User: The target is an unannotated bacterial protein.

Target sequence: MSSDYNIIKLHEGKVVDDEAISLMQLSRICHLPPAFVVELVDEGILEPDGESASNWRFSFSVVERVKTVARFQHDLDVNLAGAALALELLDRIETLRAQLKQQ

Starting binder: SKRRRYERLREFFSVMLNLESEFLEMREDYERSGGDEEILEEMEEVLEAYERFKEFFREQLRELREEL

Co-folded model of the target and the binder:
């Protein structure tokens, strides 16, 4: 009984408090309009938990991904569909390269 | 300027084409060495995604060129 209680407390304390942020928090942290974040979700670049924008919960780890997409779009001036295509390729290639180096 | 934007996008596209060439060589080497079929299939899916990428960015470059 006590071990189950401790496990639940640890998981709730560490995971929820440290990693979940709202759409508005993510927008403020990244200095980007909330509508831009919504577009990233629509394009599949971000996959938050939750059923709608008001209930979305993002991992804090996505902050760097959002900043990277914004710089990518700014430097190349392409729309989000183009950014999504480029990110998909870069992500998949690096994953495969890592897999092959482990062999 | 519009010309600077075109030149940046063209340079980026060139970099991505070089990456595709390197990826193709990696796939060929892996296949010759008797590579895992599931990984080779994932590599083929990347090449298909590259075709979609190339179609999209060629159109973007064409549109920018017309604005010059």
């Amino acid at each position: 009984m006590s071990s189950d209680y401790n496990i639940i407390k640890l998981h709730e304390g560490k995971v929820v408090d440290d990693e979940a942020i709202s759409l508005m928090q993510l927008s403020r942290i990244c200095h980007l309009p909330p509508a831009f974040v919504v577009e990233l979700v629509d394009e599949g670049i971000l996959e938050p938990d939750g059923e709608s924008a008001s209930n979305w919960r993002f991992s804090f780890s996505v902050v760097e991904r959002v900043k990277t997409v914004a710089r990518f779009q700014h430097d190349l001036d392409v729309n989000l569909a183009g950014a999504a295509l480029a990110l998909e390729l870069l992500d998949r290639i690096e994953t495969l390269r890592a897999q092959l180096k482990q062999q | 300027s519009k010309r600077r934007r075109y030149e940046r996008l063209r340079e980026f596209f060139s970099v991505m084409l070089n990456l595709e060439s390197e990826f193709l060589e990696m796939r060929e080497d892996y296949e010759r060495s008797g590579g895992d079929e599931e990984i080779l299939e994932e590599m083929e899916e990347v090449l298909e995604a590259y075709e979609r990428f190339k179609e999209f960015f060629r159109e973007q470059l064409r549109e920018l060129r017309e604005e010059l």

Reply: Every structure and every effect on binding described here comes from computational prediction, not from measurement.

User: What does Phe53Leu do to the binder?

Reply: It is predicted to weaken binding, so the starting design remains the baseline. Phe53, on the binder's second helix, rests against target Ala86 and Leu89. With leucine there, the binder cannot be placed reliably, which suggests that a smaller aliphatic side chain is a poor substitute for the ring.

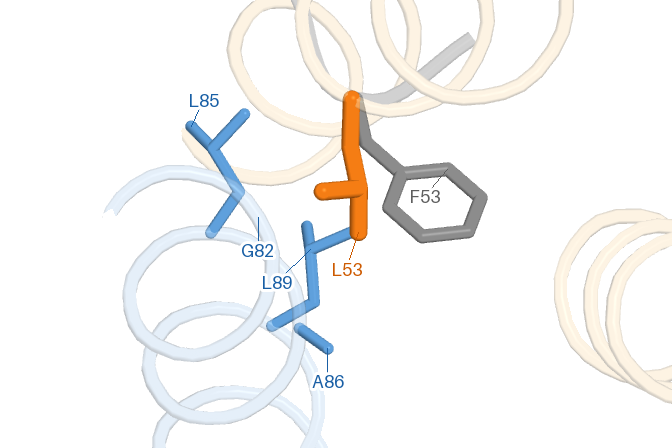
Phe53Leu laid onto the earlier design's pose, with the old side chain gray, the new one orange, and target Gly82, Leu85, Ala86 and Leu89 blue. In every panel, a dashed line is a polar contact in that particular model; a bond that most other predictions lack is treated as absent in the text.

User: What about Phe56Gln?

Reply: This variant is predicted to bind more tightly and becomes the baseline. On the second helix, Phe56 lies against target Ala81, Gly82 and Leu85, whereas glutamine hydrogen-bonds to target Asn79. Binder Met16 also gains contact with target Ala86, and binder Glu42 with target Leu96. With an amide partner within reach, a polar side chain may suit this spot better than a ring.

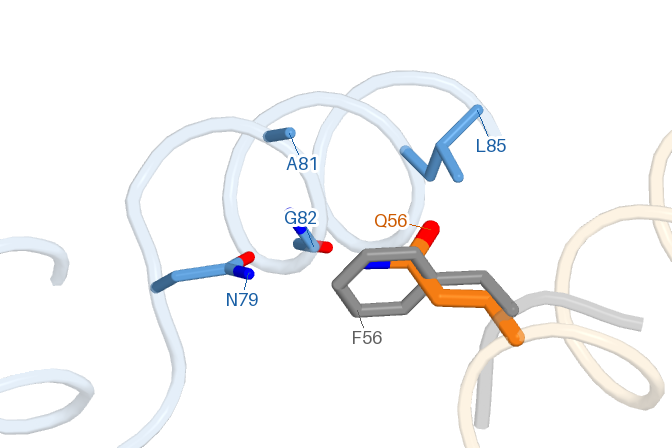
Phe56Gln with target Asn79, Ala81, Gly82 and Leu85.

User: And Phe53Ile + Phe57Leu?

Reply: The pair is predicted to be strongly deleterious and is dropped. These second-helix rings cover adjoining patches of the target, Phe53 at Ala86 and Leu89, and Phe57 at Val78 and Gly82. No dependable complex emerges without them. Large rings probably fill the room left by the target's small alanine and glycine, though the two mutations' effects cannot be separated.

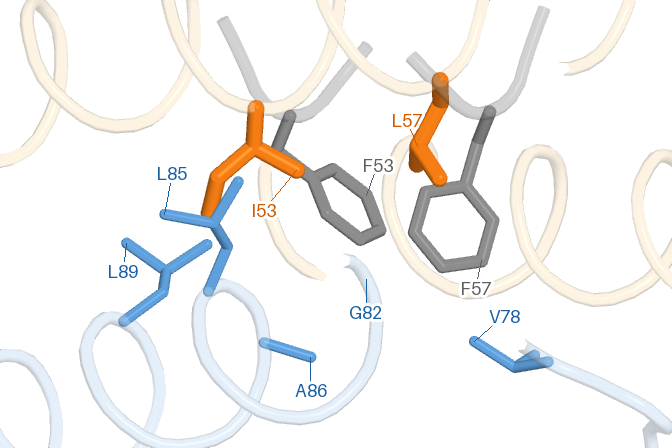
Phe53Ile + Phe57Leu with target Val78, Gly82, Leu85, Ala86 and Leu89.

User: How does Phe53Tyr fare?

Reply: It is predicted to bind far more weakly, so Phe53 stays. Tyrosine adds only a hydroxyl, yet the binding geometry becomes uncertain. The nonpolar surface at target Ala86 and Leu89 may offer that group neither room nor a hydrogen-bond partner.

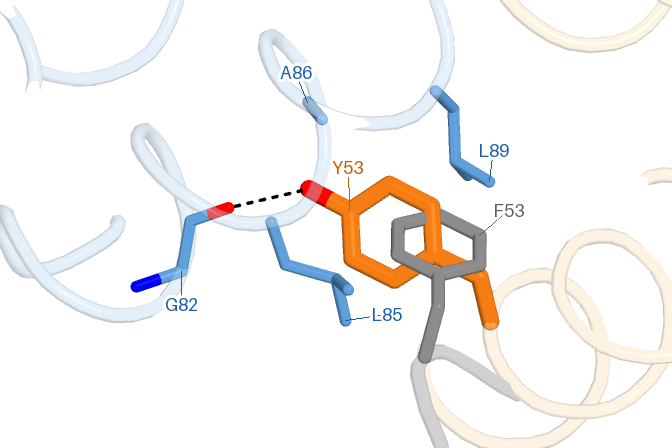
Phe53Tyr with target Gly82, Leu85, Ala86 and Leu89.

User: What happens with Tyr50Phe?

Reply: The mutation is predicted to be neutral, and the baseline keeps tyrosine. Either ring at this second-helix position sits against target Leu89 and Ile93, so the hydroxyl seems to add little. Elsewhere, binder Ala49 gains contact with target Leu89, while binder Glu42 loses its packing against target Leu96.

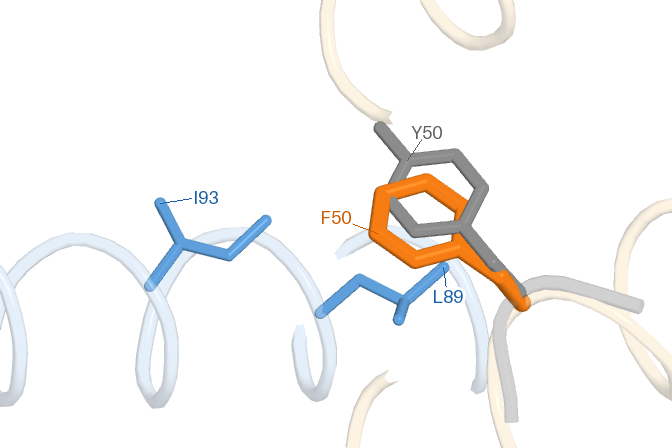
Tyr50Phe with target Leu89 and Ile93.

User: What about Leu9Ile + Glu45Trp?

Reply: Together they are predicted to weaken binding greatly, and neither is kept. In the baseline, Leu9 on the first helix only grazes target Leu76 and Val78, and Glu45 on the second forms a salt bridge with target Arg92. The variant has no trustworthy placement. Losing the charge pair, adding a bulky indole or putting a beta-branched residue in a helix could each contribute.

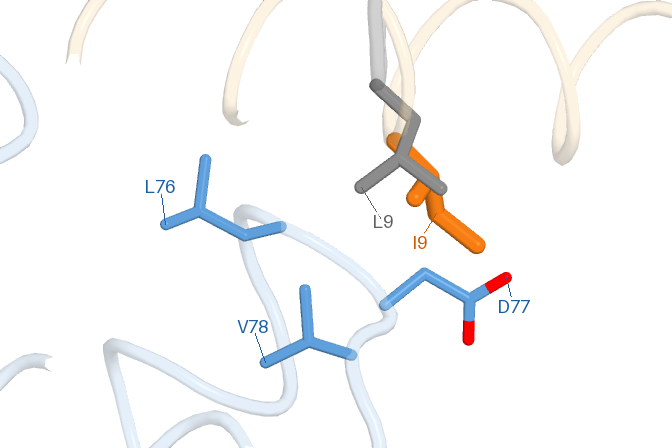
Leu9Ile with target Leu76, Asp77 and Val78.

User: And Leu61Ile?

Reply: It is predicted to be deleterious, leaving the baseline unchanged. Neither side chain at this second-helix position makes lasting contact with the target, so the contacts do not explain the result.

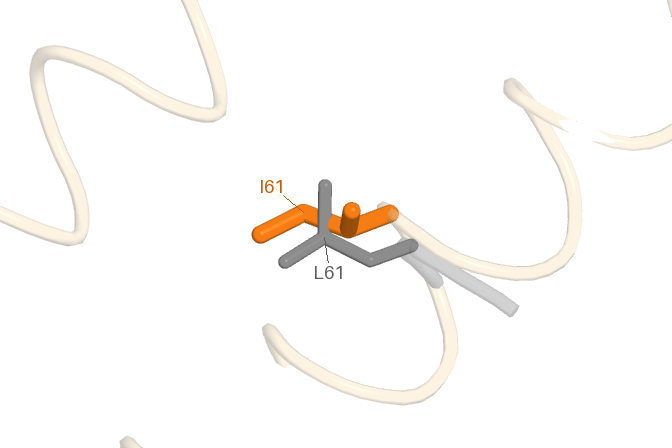
Leu61Ile, with no target residue near enough to draw.

User: What does Ala49Leu + Gln60Tyr do?

Reply: It is predicted to strengthen binding, and both mutations enter the baseline. The original second-helix residues hardly reach the target, Ala49 near its Leu89 and Arg92, and Gln60 near its Asp77 and Asn79. Leu49 now nestles against target Leu85, Glu88 and Leu89. Tyr60 covers target Val78, Asn79 and Gly82, hydrogen-bonding to Asn79 and the Gly82 backbone. Binder Met16 loses contact with target Ala86. Both larger side chains appear to use vacant surface, but neither can take the credit alone.

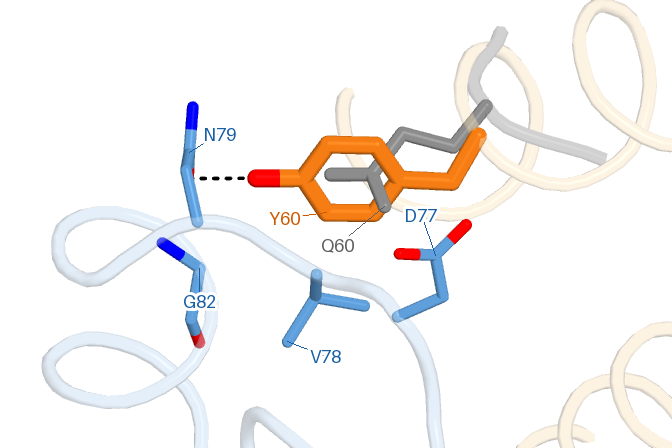
Gln60Tyr with target Asp77, Val78, Asn79 and Gly82.

User: What does Tyr50Phe do on this baseline?

Reply: It is again predicted to leave binding about the same, and is not adopted. The ring still meets target Leu89 and Ile93, although binder Tyr30 loses its hydrogen bond to target Gln103. The ring, more than its hydroxyl, looks like the useful part of Tyr50.

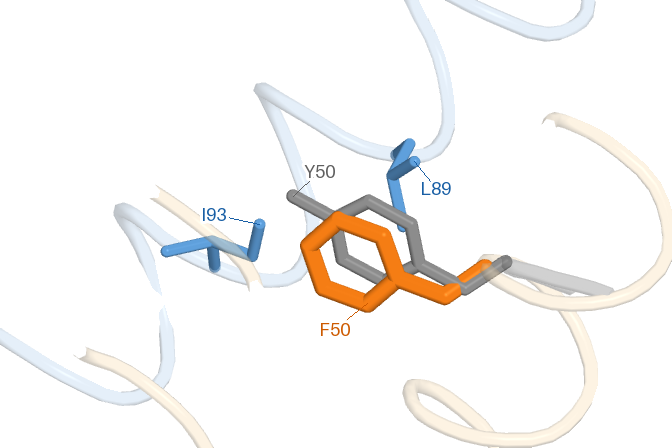
Tyr50Phe beside target Leu89 and Ile93.

User: How about Arg8Glu?

Reply: The mutation is predicted to be beneficial and joins the baseline. Arg8, on the first helix, only brushes target Asp75 and Leu76. Glutamate puts a negative charge near that aspartate, which would normally be unfavorable, so its own contacts do not explain the gain.

Elsewhere, binder Arg5 gains a hydrogen bond to the backbone of target His74, and binder Leu9 settles against target Leu76. These additions may outweigh the repulsion, even though binder Glu67 also comes near the like-charged target Asp77.

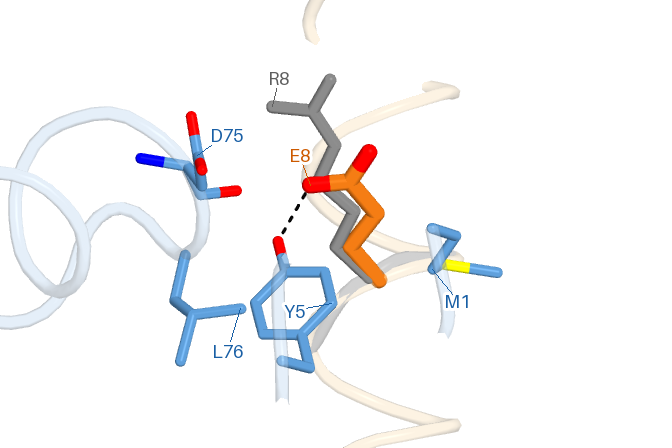
Arg8Glu, with the old binder laid onto the new pose, beside target Met1, Tyr5, Asp75 and Leu76.

User: And Glu8Arg + Glu42Trp?

Reply: This variant is predicted to bind much more weakly and is set aside. It removes the like-charge pairing with target Asp75 and replaces a second-helix glutamate that skims target Arg92, Leu96 and Gln99. No reliable complex results. The previous baseline has a defined interface and differs from this variant only at position 42, so the bulky tryptophan is the likely reason for that uncertainty.

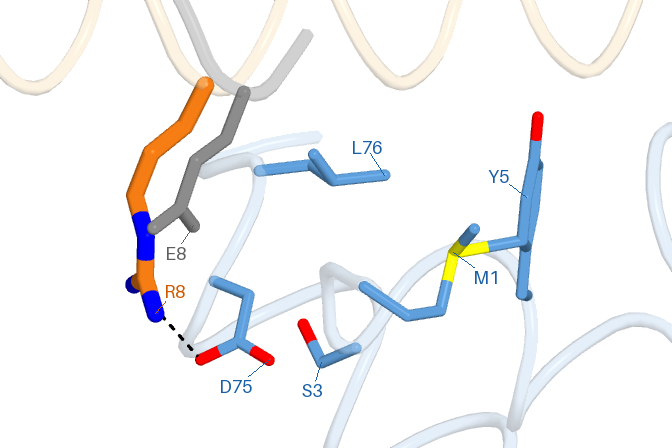
Glu8Arg with target Met1, Ser3, Tyr5, Asp75 and Leu76.

User: What about Arg5Gln + Val15Ser?

Reply: The variant is predicted to bind more tightly and takes over as the baseline. Both sites are on the first helix. Gln5 keeps the hydrogen bond to the backbone of target His74 and also leans on target Asp75. Val15 lightly touches target Ile8, while serine has no persistent contact.

Target Asp77 gains a salt bridge with binder Lys2 and contact with binder Leu64, while binder Phe12 parts from target Ala86. A better fit around the target's aspartates may explain the gain, but neither mutation is tested alone.

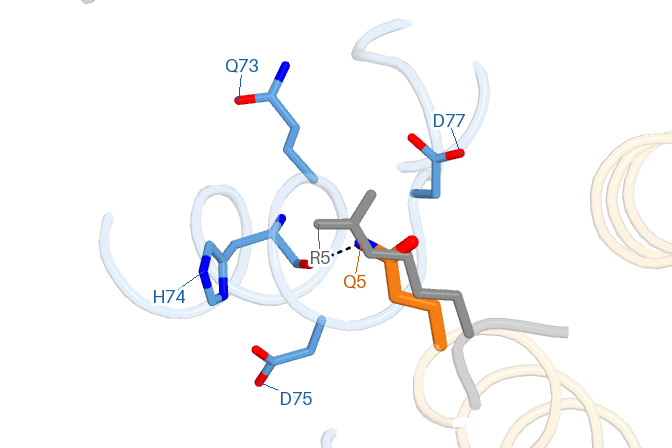
Arg5Gln with target Gln73, His74, Asp75 and Asp77.

User: How does Met26Ile + Tyr50Leu fare?

Reply: It is predicted to weaken binding sharply, so the baseline stands. Met26 on the first helix lies along target Arg97 and Leu100, and Tyr50 covers target Leu89 and Ile93. The variant's position on the target is unresolved. Isoleucine may lack methionine's flexible reach, or leucine the ring's broad face.

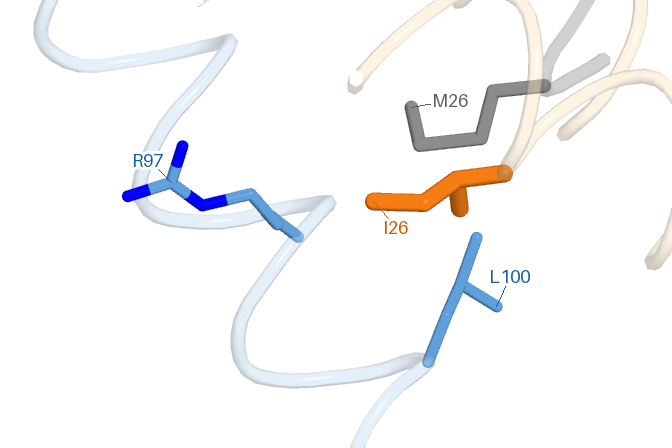
Met26Ile with target Arg97 and Leu100.

User: What does Glu28Arg do?

Reply: It is predicted to be neutral and is not carried forward. Neither residue at this first-helix position holds a contact with the target, which probably explains why even a charge reversal matters so little.

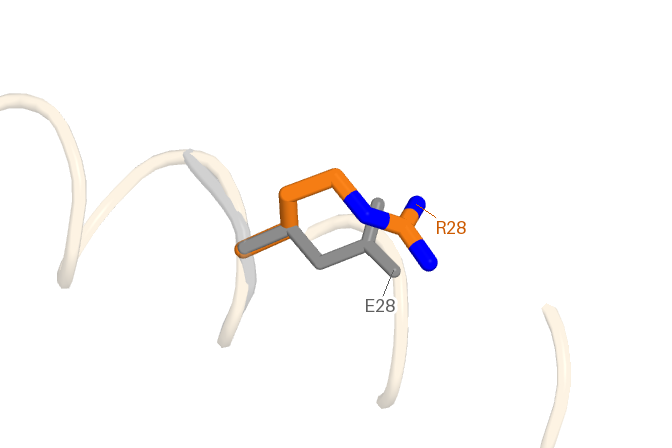
Glu28Arg, with no target residue near enough to draw.

User: And Phe53Ile + Tyr60Glu?

Reply: The combination is predicted to be highly deleterious and is discarded. It removes the ring lying on target Leu85, Ala86 and Leu89, along with the tyrosine that hydrogen-bonds to target Asn79 and Gly82. No clear binding arrangement remains. Lost packing at either site could be responsible, as could a new negative charge near target Asp77.

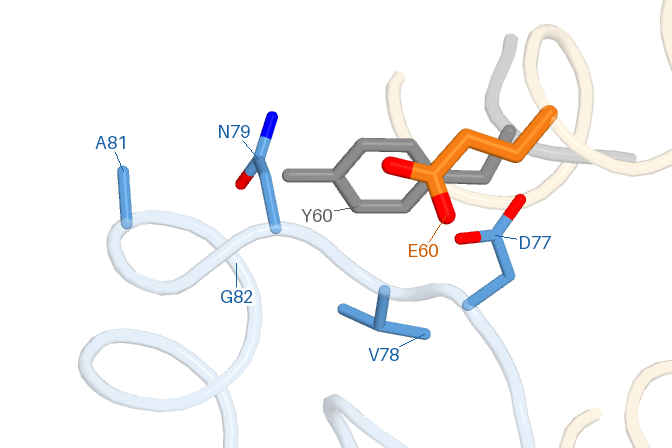
Tyr60Glu with target Asp77, Val78, Asn79, Ala81 and Gly82.

User: What happens with Met43Val + Phe53Met?

Reply: This variant is predicted to bind more weakly, and the baseline holds. On the second helix, Met43 reaches target Leu96 and Leu100, but valine reaches only Leu100. Met53 retains target Leu85 and Leu89 but gives up Ala86.

Binder Phe23, Met26 and Val46 gain contacts with target Leu100, Lys101 and Leu96, respectively, while binder Tyr30 loses its hydrogen bond to target Gln103. The new contacts apparently fail to make up for those lost.

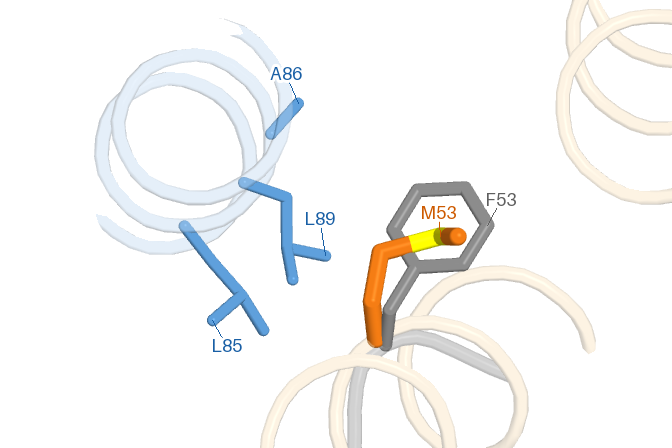
Phe53Met with target Leu85, Ala86 and Leu89.

User: What about Phe12Leu + Glu22Asn?

Reply: The pair is predicted to weaken binding severely and is not kept. On the first helix, Phe12 sits against target Phe72 and Leu76, and Glu22 forms a salt bridge with target Arg97. The variant cannot be positioned with confidence. Leucine gives up aromatic packing and asparagine gives up the charge, and either loss might matter.

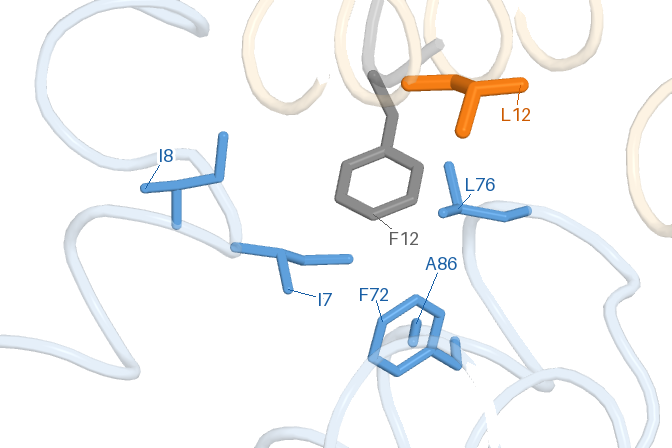
Phe12Leu laid onto the earlier design's pose, with target Ile7, Ile8, Phe72, Leu76 and Ala86.

User: And Ser15Tyr + Met16Trp?

Reply: This variant is predicted to bind far more weakly, so both first-helix residues stay as they are. Ser15 has no stable target partner, while Met16 fits against target Leu89 and Leu90. Adjacent large rings may crowd the interface, though there is no dependable structure to confirm that.

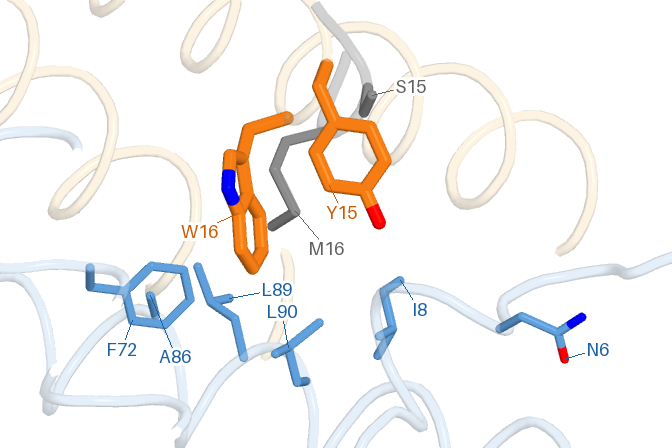
Ser15Tyr + Met16Trp with target Asn6, Ile8, Phe72, Ala86, Leu89 and Leu90.

User: What does Leu9Ala do?

Reply: It is predicted to be strongly deleterious, and Leu9 stays. Leucine rests on target Leu76, whereas alanine makes no lasting contact. Binder Lys2 also loses its salt bridge with target Asp77, and binder Gln5 loses its hold on target His74 and Asp75, although binder Tyr60 gains a hydrogen bond to the backbone of target Asp77. Leu9 therefore seems to anchor the start of the first helix, keeping nearby polar residues within reach of their partners.

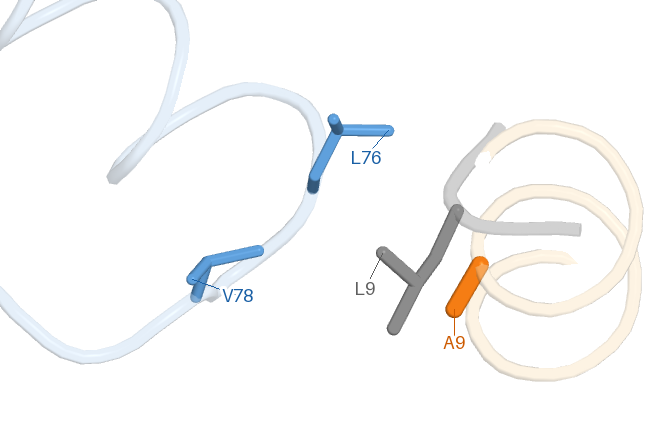
Leu9Ala with target Leu76 and Val78.

User: Which design comes out best overall?

Reply: The one carrying Arg5Gln + Arg8Glu + Val15Ser + Ala49Leu + Phe56Gln + Gln60Tyr. It is predicted to bind far more tightly than the starting design, with a confidently modelled interface.

Final binder: SKRRQYEELREFFSSMLNLESEFLEMREDYERSGGDEEILEEMEEVLELYERFKEQFREYLRELREEL

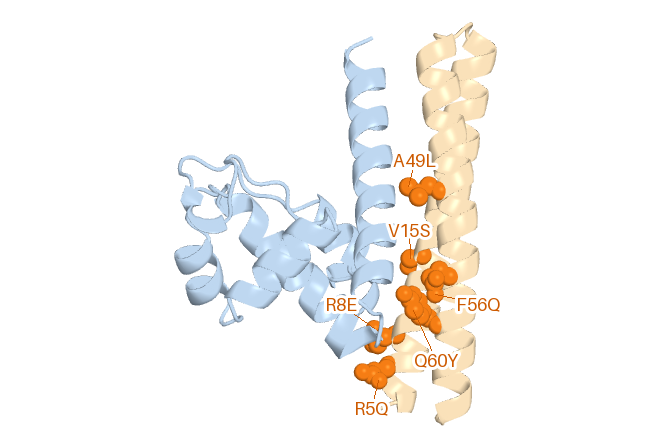
The whole final complex, with the target pale blue, the binder pale orange and the side chains that differ from the start as orange spheres.

User: What does this target want from a binder?

Reply: The predictions favor a hydrophobic face spread over both binder helices, covering the target's helical surface from Gly82 to Leu100. Binder Met16, Leu19, Phe23, Met26, Met43, Val46, Leu49, Tyr50, Phe53 and Phe57 supply it. Position 53 does best with phenylalanine among the residues tried, while position 50 accepts tyrosine or phenylalanine. Binder Leu9 and Phe12 extend this face to target Leu76, and position 9 needs more bulk than alanine offers.

Around that core, they favor side chains able to make polar contacts: binder Gln5 at the backbone of target His74, and binder Gln56 and Tyr60 near target Asn79. Salt bridges join binder Lys2, Glu22 and Glu45 to target Asp77, Arg97 and Arg92, respectively. Glutamate is also preferred to arginine at binder position 8, perhaps indirectly.

They disfavor leucine or tyrosine at binder position 53, alanine at 9 and, for unclear reasons, isoleucine at 61. Tryptophan at 16, 42 or 45 and loss of the rings at 12, 50, 57 or 60 also look worth avoiding, though that evidence comes from paired mutations.